# Redesigning a minibinder for methylmalonyl-CoA epimerase

The target, methylmalonyl-CoA epimerase: MIKGVDQIAIAVKDLEQAKRFYGEVLGLPMVHTEVLEEERVKVALFKVGQVEIELLEGIGEENPVAKFLAKRGEGLHHISLEVEDLEGTLVRLEKAGVPLIDKVPRKGASGTMVAFLHPQGCHGVLIELVEKRAG

The starting minibinder: SREFAVRLIRRLRRARDESRSPRLRRELAEYADWLAEVLELYEENAGSPDADEFEDVLDAFVIKFARFLHAAQRAQ

Co-folded model of the target and the binder:
Amino acid sequence: MIKGVDQIAIAVKDLEQAKRFYGEVLGLPMVHTEVLEEERVKVALFKVGQVEIELLEGIGEENPVAKFLAKRGEGLHHISLEVEDLEGTLVRLEKAGVPLIDKVPRKGASGTMVAFLHPQGCHGVLIELVEKRAG
Amino acid sequence: SREFAVRLIRRLRRARDESRSPRLRRELAEYADWLAEVLELYEENAGSPDADEFEDVLDAFVIKFARFLHAAQRAQ
Repeated sequence: MIKGVDQIAIAVKDLEQAKRFYGEVLGLPMVHTEVLEEERVKVALFKVGQVEIELLEGIGEENPVAKFLAKRGEGLHHISLEVEDLEGTLVRLEKAGVPLIDKVPRKGASGTMVAFLHPQGCHGVLIELVEKRAG
Repeated sequence: SREFAVRLIRRLRRARDESRSPRLRRELAEYADWLAEVLELYEENAGSPDADEFEDVLDAFVIKFARFLHAAQRAQ
């Protein structure tokens, strides 16, 4: 069962310009910014209710964002949806014929469970399902 | 991409070896192993019609785990 949107990741060509749009024009609070030097990726996070908007800019032509920008331009990189029962959700989705990249949930930090759906079954959108466990 | 994933796996494992926190050591090891599995999946599908989609997944994991590593190093 989907509880809601957790995160929306957006690839942008110019992070400082995008920060002004989301922060100043749309009036959203920026909650974090950082540079991943080794990956050559700049990150800015904005909060909208319970949802985090993650803006990603690649520095130069060799970084994990550059190929996305070259082939798809600026836009939606992926969506993260929070679920209550990831294992059960994956079973239901597989039974419904939805292509999965991860057929079995992966245990992440602090007990978080994650699985990616195949974009082919999601109308071209990369979807991450995340289950946040309190313990 | 492949180069960033390989480099990040090594960085995660180096951070694991340097960490004095048993919990952080476990988390870093798990993320390194997870990224290695995603990389293998990407490589297995590099010649398929879906190669671009698997690369997008690999790059999303690289960014996710790089942010984790960056946060972990800042906390220390």

All structures and binding changes described here were predicted by computer, not measured in the lab.

## Round 1: Phe4→Pro/Val57→Ile/Phe61→Ala

In the binder's first helix, Phe4 lay against target Glu39, Glu62, Asn63 and Pro64. In its third, Val57 touched target Ile101 and Leu126, and Phe61 met target Phe116.

Computed binding held about level, so the starting design remained the current lead. Pro4 made no lasting contact, Ile57 added target Phe116 and Pro119, and Ala61 still reached Phe116. Either both phenylalanines were dispensable or the larger isoleucine offset their loss.

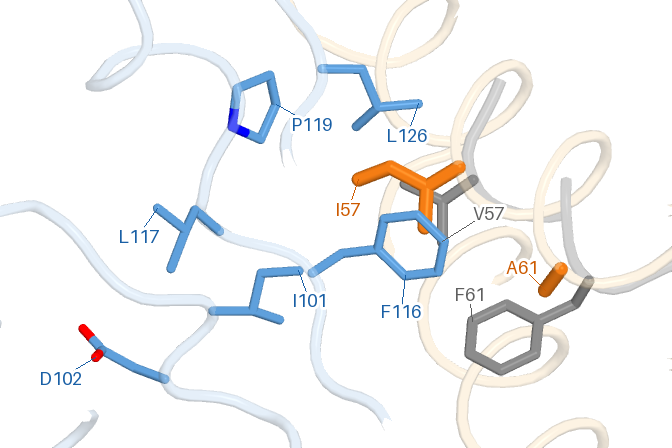
Val57→Ile/Phe61→Ala, with old side chains in gray, new ones in orange, and target residues including Ile101, Phe116 and Leu126 in blue. In every panel, a dashed line is a polar contact in that particular model; the discussion ignores those that don't recur across predictions.

## Round 2: Arg11→Tyr/Tyr31→Ile/Ala60→Leu

Arg11 in helix 1 formed a salt bridge with target Glu39, and Tyr31 in helix 2 hydrogen-bonded to the backbone of target Ala109. Ala60 in helix 3 just grazed target His77, His78, Phe116 and Leu126.

Computed binding went down. Leu60 settled against all four neighbors, but the salt bridge and hydrogen bond disappeared. The replacements at 11 and 31 may have masked any benefit of the extra packing.

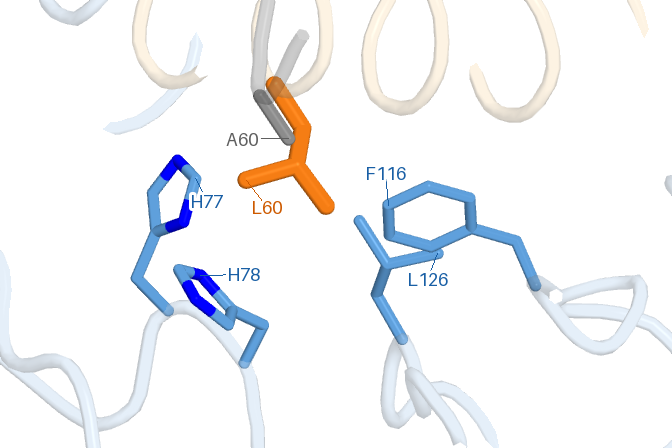
Ala60→Leu beside target His77, His78, Phe116 and Leu126.

## Round 3: Glu30→Tyr/Asp59→His/Ile63→Met

Glu30 in helix 2 brushed target Lys107. On helix 3, Asp59 and Ile63 both rested on target Pro64, with Ile63 also touching target Leu56.

The set lowered computed binding, although every new side chain touched more: Tyr30 added target Arg106, His59 target Lys67, and Met63 target Val65 and His77. Binder Glu55 lost its salt bridge to that lysine, so added bulk near Pro64 may have disturbed the fit.

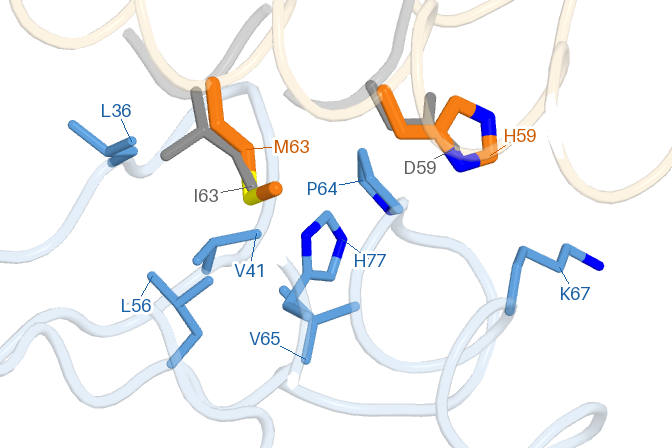
Asp59→His/Ile63→Met near target Leu56, Pro64 and Lys67.

## Round 4: Tyr31→Trp/Glu53→Asp/His70→Pro

Tyr31 lay on target Gly108 and Ala109. In helix 3, Glu53 touched target Pro119, while His70 hydrogen-bonded to target Glu34.

Computed binding fell. Asp53 gained a salt bridge to target Arg72, but Trp31 lacked the tyrosine's hydrogen bond and Pro70 lost contact altogether. Proline, which has no backbone NH, may also have distorted the helix.

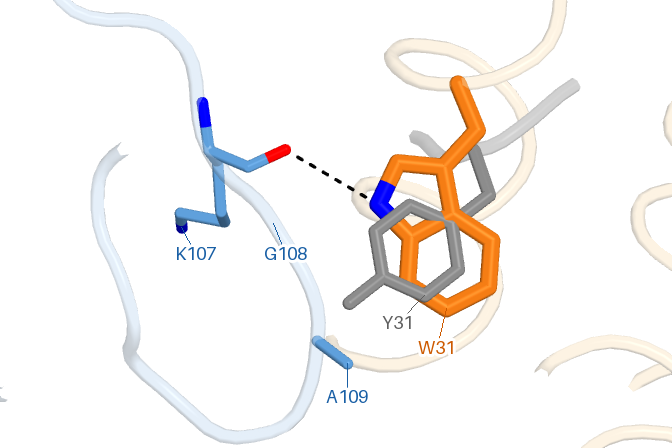
Tyr31→Trp beside target Lys107, Gly108 and Ala109.

## Round 5: Asp59→Gly/Phe61→Ile/Phe68→Asn

These helix 3 residues touched target Pro64, Phe116 and Ala109, respectively.

There was little change in computed binding, and the replacements were dropped. Gly59 scarcely reached the proline, while Ile61 and Asn68 kept their partners, suggesting that neither contact required an aromatic ring.

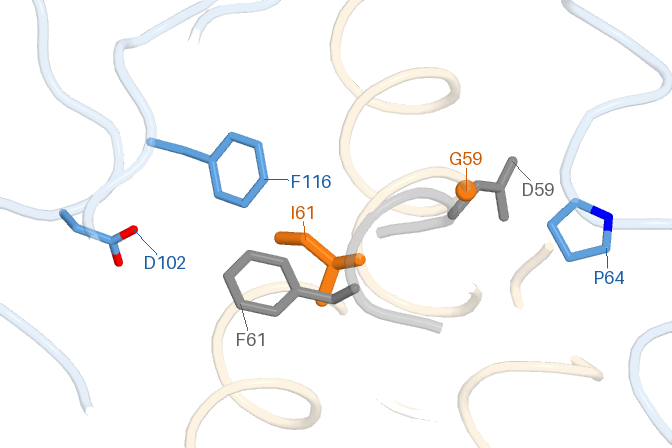
Asp59→Gly/Phe61→Ile with target Pro64, Asp102 and Phe116.

## Round 6: Trp34→Arg/Leu41→Arg/Asp59→Gly

On helix 2, Trp34 leaned on target Arg106 and Val114, and Leu41 on target Ile101. Asp59 sat against target Pro64.

Computed binding went up, and this design became the current lead. Arg34 formed a salt bridge with target Asp102 and a hydrogen bond to the Val114 backbone. Arg41 touched target Lys103, and Gly59 only skimmed Pro64. Giving Asp102 a polar partner plausibly helped, though no replacement was tested alone.

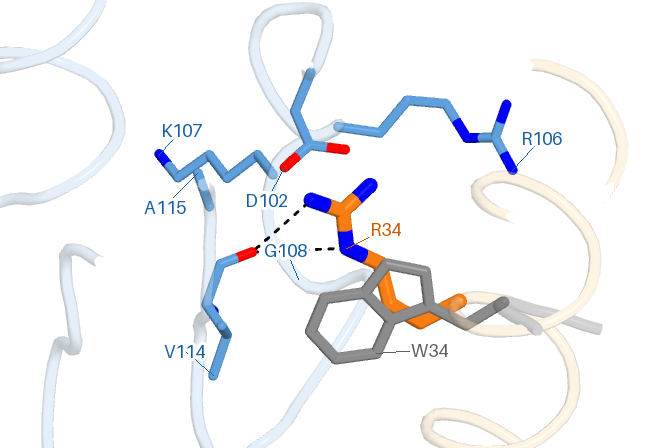
Trp34→Arg among target Asp102, Arg106 and Val114.

## Round 7: Leu8→Val/Arg11→Trp/Glu55→Arg

In helix 1, Leu8 grazed target Glu39, the salt-bridge partner of Arg11. Glu55 in helix 3 paired with target Lys67.

Computed binding dropped, and the binder shifted on the target. Val8 stayed peripheral, Trp11 touched only target Glu38, and both salt bridges were gone. Arg55 now put a positive charge against the target's Lys67, a likely source of repulsion.

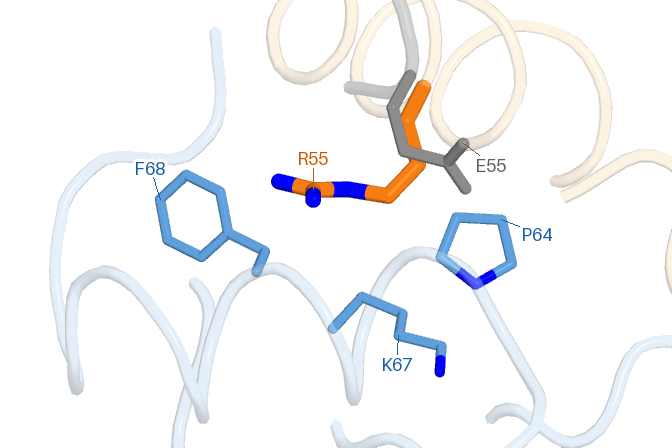
Glu55→Arg near target Pro64, Lys67 and Phe68.

## Round 8: Glu30→Leu/Glu53→Phe/Arg67→Trp

In the current lead, Glu30 touched target Ala109 and Glu53 target Pro119. Arg67 in helix 3 bridged two target acids, Glu34 and Glu54.

Computed binding went down sharply. Leu30 met target Lys107, and Phe53 added target His118. Trp67 hydrogen-bonded to Glu34, but a neutral ring cannot balance two carboxylates, which probably explains much of the loss.

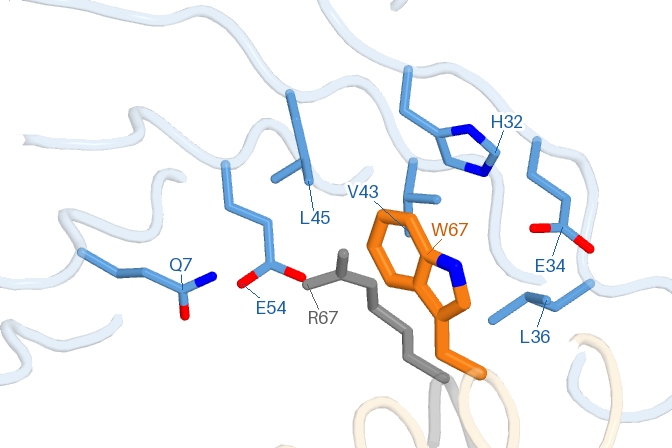
Arg67→Trp among target His32, Glu34, Val43 and Glu54.

## Round 9: Asp50→Leu/Gly59→Leu/Ile63→Tyr

Along helix 3, Asp50 hydrogen-bonded to target His118, Gly59 skimmed target Pro64, and Ile63 nestled against target Val41, Leu56 and Pro64.

The result was lower computed binding. Leu50 traded the hydrogen bond for contact with target Gln120, Leu59 pressed on target Pro64 and Lys67, and Tyr63 hydrogen-bonded to target Glu54. The binder moved, hinting that the larger residues at 59 and 63 did not fit its earlier placement.

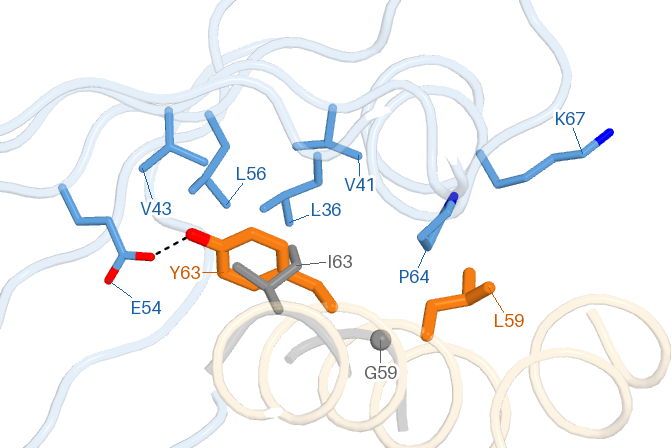
Gly59→Leu/Ile63→Tyr with target Val41, Glu54, Leu56 and Pro64.

## Round 10: Val57→Ile/Ala60→Leu/His70→Asn

Val57 contacted target Ile101, Phe116 and Leu126. Ala60 also touched that phenylalanine, and His70 rested on target Leu36.

Computed binding rose, and all three replacements were carried forward. Ile57 kept the valine's partners, Leu60 added target His78, and Asn70 hydrogen-bonded to target Glu34. Larger aliphatic side chains probably filled the hydrophobic patch around Phe116 better. Both had appeared in earlier sets that brought no gain, so the accompanying replacements seem to matter.

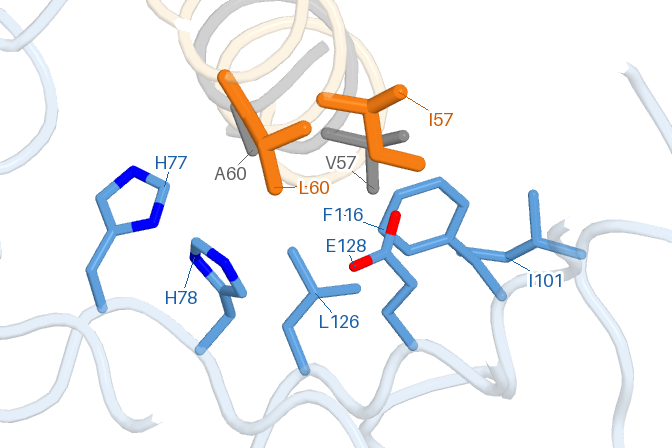
Val57→Ile/Ala60→Leu against target His78, Ile101, Phe116 and Leu126.

## Round 11: Asp50→Glu/Glu53→Asp/Phe54→Trp

At the start of helix 3, Asp50 hydrogen-bonded to target His118. Glu53 touched target Ile101, His118 and Pro119, and Phe54 shared that isoleucine.

This combination raised computed binding and became the current lead. Glu50 touched target Gln120, Asp53 hydrogen-bonded to it, and Trp54 merely brushed His118. The gain may reflect these polar contacts or more distant changes, since binder Arg34 regained a salt bridge to target Asp102 that had lapsed in round 10.

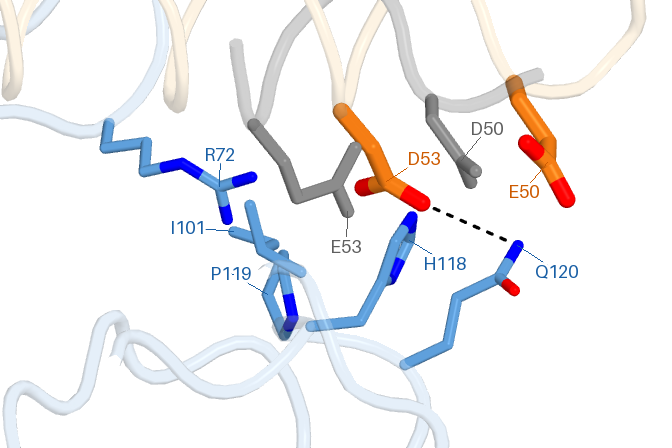
Asp50→Glu/Glu53→Asp near target His118, Pro119 and Gln120.

## Round 12: Trp54→Phe/Asp56→Pro/Leu60→Lys

Trp54 had only its glancing contact with target His118. Asp56, also in helix 3, formed salt bridges with target Lys71 and Arg72, and Leu60 lay against target His78, Phe116 and Leu126.

Computed binding fell steeply. Phe54 returned to target Ile101 and Lys60 paired with target Glu128, but Pro56 gave up both salt bridges. That loss, a proline within the helix and a charge in a largely nonpolar site could all have contributed.

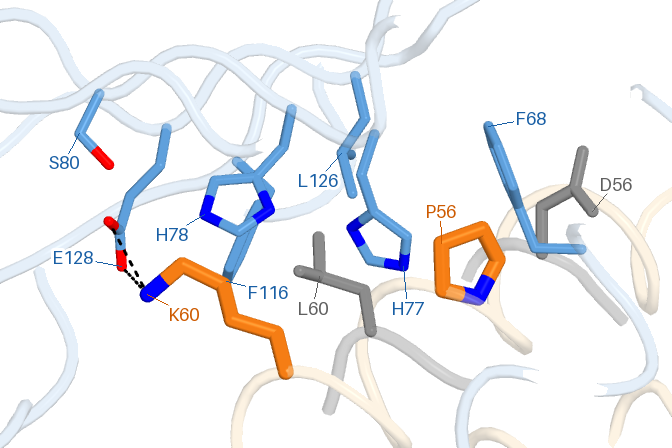
Asp56→Pro/Leu60→Lys with target His77, His78, Phe116 and Glu128.

## Round 13: Arg11→Tyr/Arg34→Trp/Leu60→Phe

Arg11 and Arg34 paired with target Glu39 and Asp102, respectively, while Leu60 occupied the site beside target Phe116.

Computed binding declined. Both salt bridges vanished, leaving Tyr11 on target Glu38 and Trp34 on target Arg106, Val114 and Phe116. Phe60 added target His77. The extra aromatic packing apparently did not make up for leaving Asp102 without its partner, and Phe60 may have been too bulky.

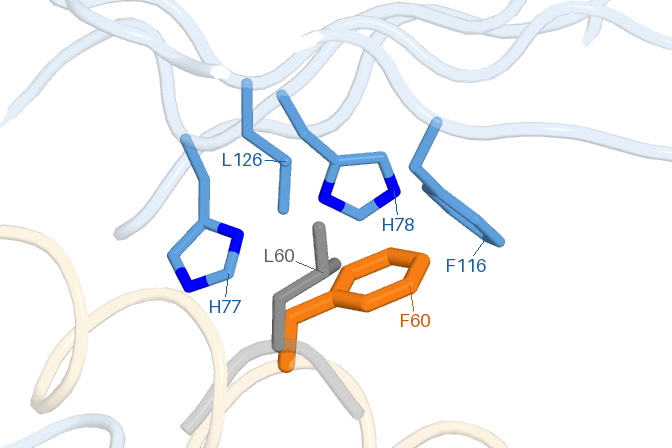
Leu60→Phe among target His77, His78, Phe116 and Leu126.

## Round 14: Phe4→Asn/Asp53→Asn/Leu60→Thr

Phe4 covered target Glu38, Glu39 and the stretch from Glu62 to Pro64. Asp53 hydrogen-bonded to target Gln120, and Leu60 touched target His78, Phe116 and Leu126.

The replacements brought computed binding down. Asn4 hardly reached its neighbors, Asn53 lost the hydrogen bond, and Thr60 kept only His78. Because losing Phe4 was tolerated in round 1, positions 53 and 60 are the likelier causes.

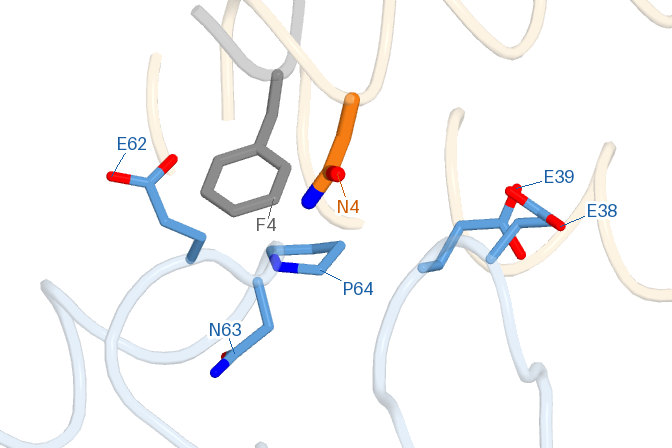
Phe4→Asn beside target Glu38, Glu39, Glu62, Asn63 and Pro64.

## Round 15: Asp56→Gln/Arg67→Phe/Arg74→His

All three helix 3 residues made salt bridges: Asp56 with target Lys71 and Arg72, Arg67 with target Glu34 and Glu54, and Arg74 with the same Glu34.

A large drop in computed binding followed. Gln56 hydrogen-bonded to the backbone of target His77, Phe67 lay on target His32 and Glu34, and His74 had no stable partner. These neutral contacts seem to have been poor substitutes for the charge pairs.

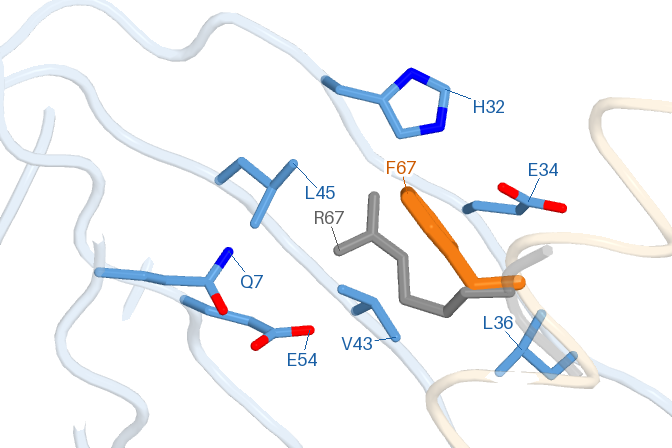
Arg67→Phe near target His32, Glu34 and Glu54.

## Round 16: Ser1→Met/Arg34→His/Glu43→Asp

Ser1, at the binder's N-terminus, grazed target Pro64 and Lys67. Arg34 paired with target Asp102 but sat close to the positive target Arg106. Glu43 in helix 2 made no persistent contact.

Computed binding went up, making this the current lead. Met1 rested on Pro64, and Asp43 stayed out of contact. His34 hydrogen-bonded to Asp102 and touched target Arg106 and Phe116. Being mostly neutral, histidine may have satisfied the aspartate without repelling the arginine, although Met1 could share the credit.

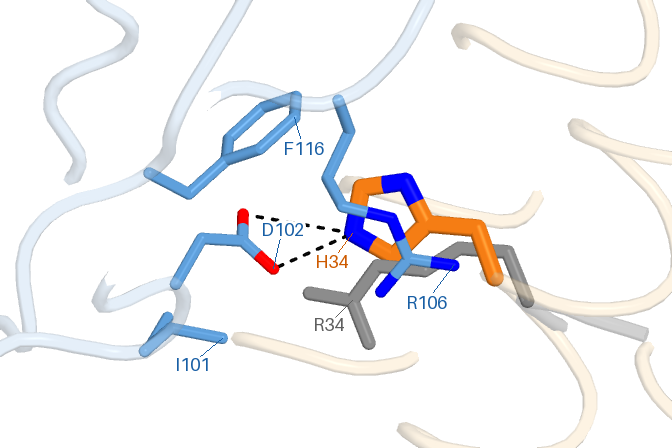
Arg34→His among target Asp102, Arg106 and Phe116.

## Round 17: Leu8→Pro/Arg11→Glu/Phe68→Ile

Leu8 lightly touched target Glu39, Arg11 formed a salt bridge with it, and Phe68 lay on target Ala109.

Computed binding was essentially unchanged, and the current lead stayed. Pro8 remained marginal, Glu11 lost contact, and Ile68 kept Ala109. Tolerance of both a proline and a charge reversal suggests that this part of helix 1 contributed little.

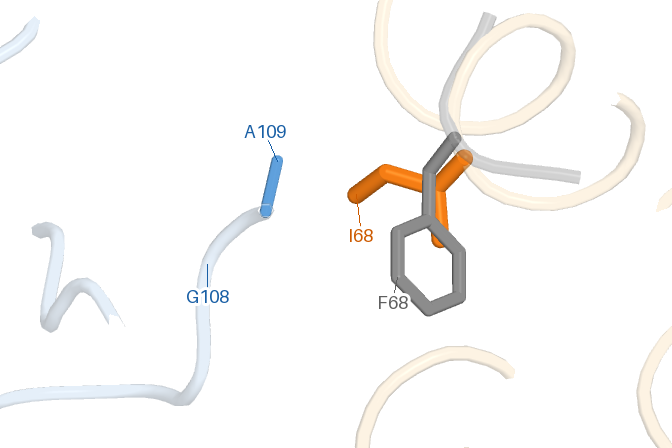
Phe68→Ile beside target Gly108 and Ala109.

## Round 18: Asp52→Trp/Leu60→Lys/Arg67→Lys

Asp52 in helix 3 held target Lys71 through a salt bridge and a backbone hydrogen bond. Leu60 sat among target His77, His78, Phe116 and Leu126, and Arg67 spanned target Glu34 and Glu54.

Computed binding went down. Trp52 found no steady partner, and Lys60 left Phe116 while hydrogen-bonding to the His77 backbone. The binder's new Lys67 paired only with Glu54, suggesting that arginine's broader charged group is better suited to reaching both acids.

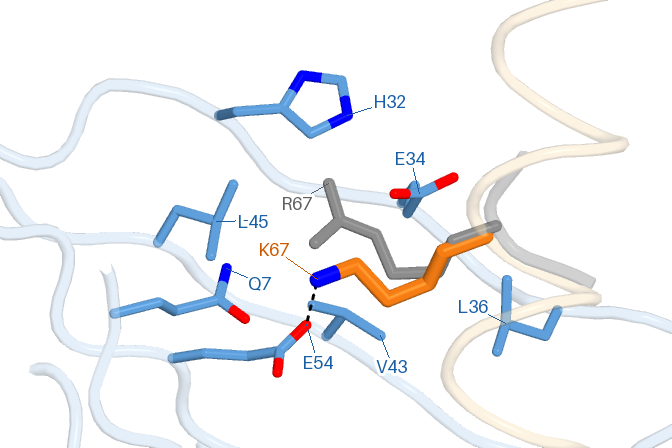
Arg67→Lys with target Glu34, Leu36 and Glu54.

## Round 19: Phe4→Ile/Ile57→Met/Gly59→Tyr

Phe4 touched target Glu39 and Glu62 through Pro64, Ile57 met target Ile101, His118 and Pro119, and Gly59 just reached target Pro64.

Computed binding plunged, and the binder shifted. Ile4 lay on target Glu39 and Arg40, and Met57 on target Ile101 and Phe116. Tyr59 pressed against target Val41, Pro64 and Val65 and hydrogen-bonded to nearby backbone. Its bulk may have displaced the binder, whose His34 lost its hydrogen bond to target Asp102.

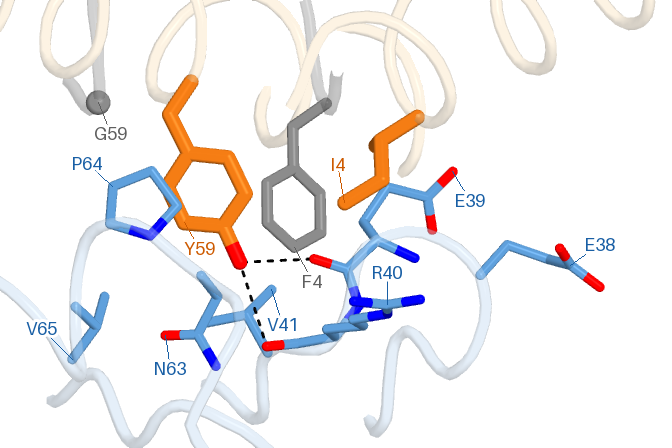
Phe4→Ile/Gly59→Tyr near target Glu39, Arg40, Val41 and Pro64.

## The final design

The best design came from round 16, with computed binding far above the start. It carried Ser1→Met/Trp34→His/Leu41→Arg/Glu43→Asp/Asp50→Glu/Glu53→Asp/Phe54→Trp/Val57→Ile/Asp59→Gly/Ala60→Leu/His70→Asn.

Its sequence: MREFAVRLIRRLRRARDESRSPRLRRELAEYADHLAEVLERYDENAGSPEADDWEDILGLFVIKFARFLNAAQRAQ

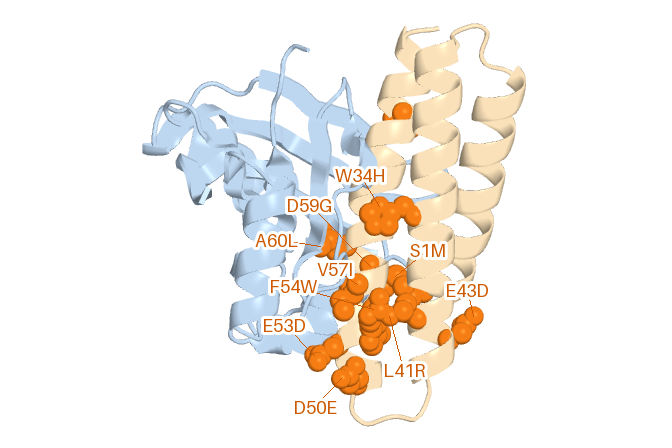
The final complex, with the target in pale blue, the binder in pale orange, and side chains that differ from the start as orange spheres.

## What this target wants from a binder

Replacements always came in groups, so preferences at single positions are inferences. The predictions favor an interface carried by helix 3, with a hydrophobic center flanked by charges. Binder Asp52 and Asp56 face the basic patch at target Lys71 and Arg72, while binder Arg67 spans target Glu34 and Glu54. Every set that replaced Asp56 or Arg67 lowered computed binding, usually by a lot.

In the center, the predictions favor medium-sized aliphatic residues: Ile57 on target Ile101, Leu60 against target His78, Phe116 and Leu126, and Ile63 on target Leu56 and Pro64. Around the edges they favor compact hydrogen-bonding partners, with His34 for target Asp102, Asp53 for target Gln120, and Asn70 for target Glu34. Binder positions 61 and 68 appear more forgiving.

The predictions argue against bulky residues at binder position 59, longer or larger ones at 63, polar or aromatic ones at 60, and prolines in helix 3. Several such designs gained contacts yet lost computed binding, so a new contact is most promising when it leaves the binder's placement and main charge pairs intact.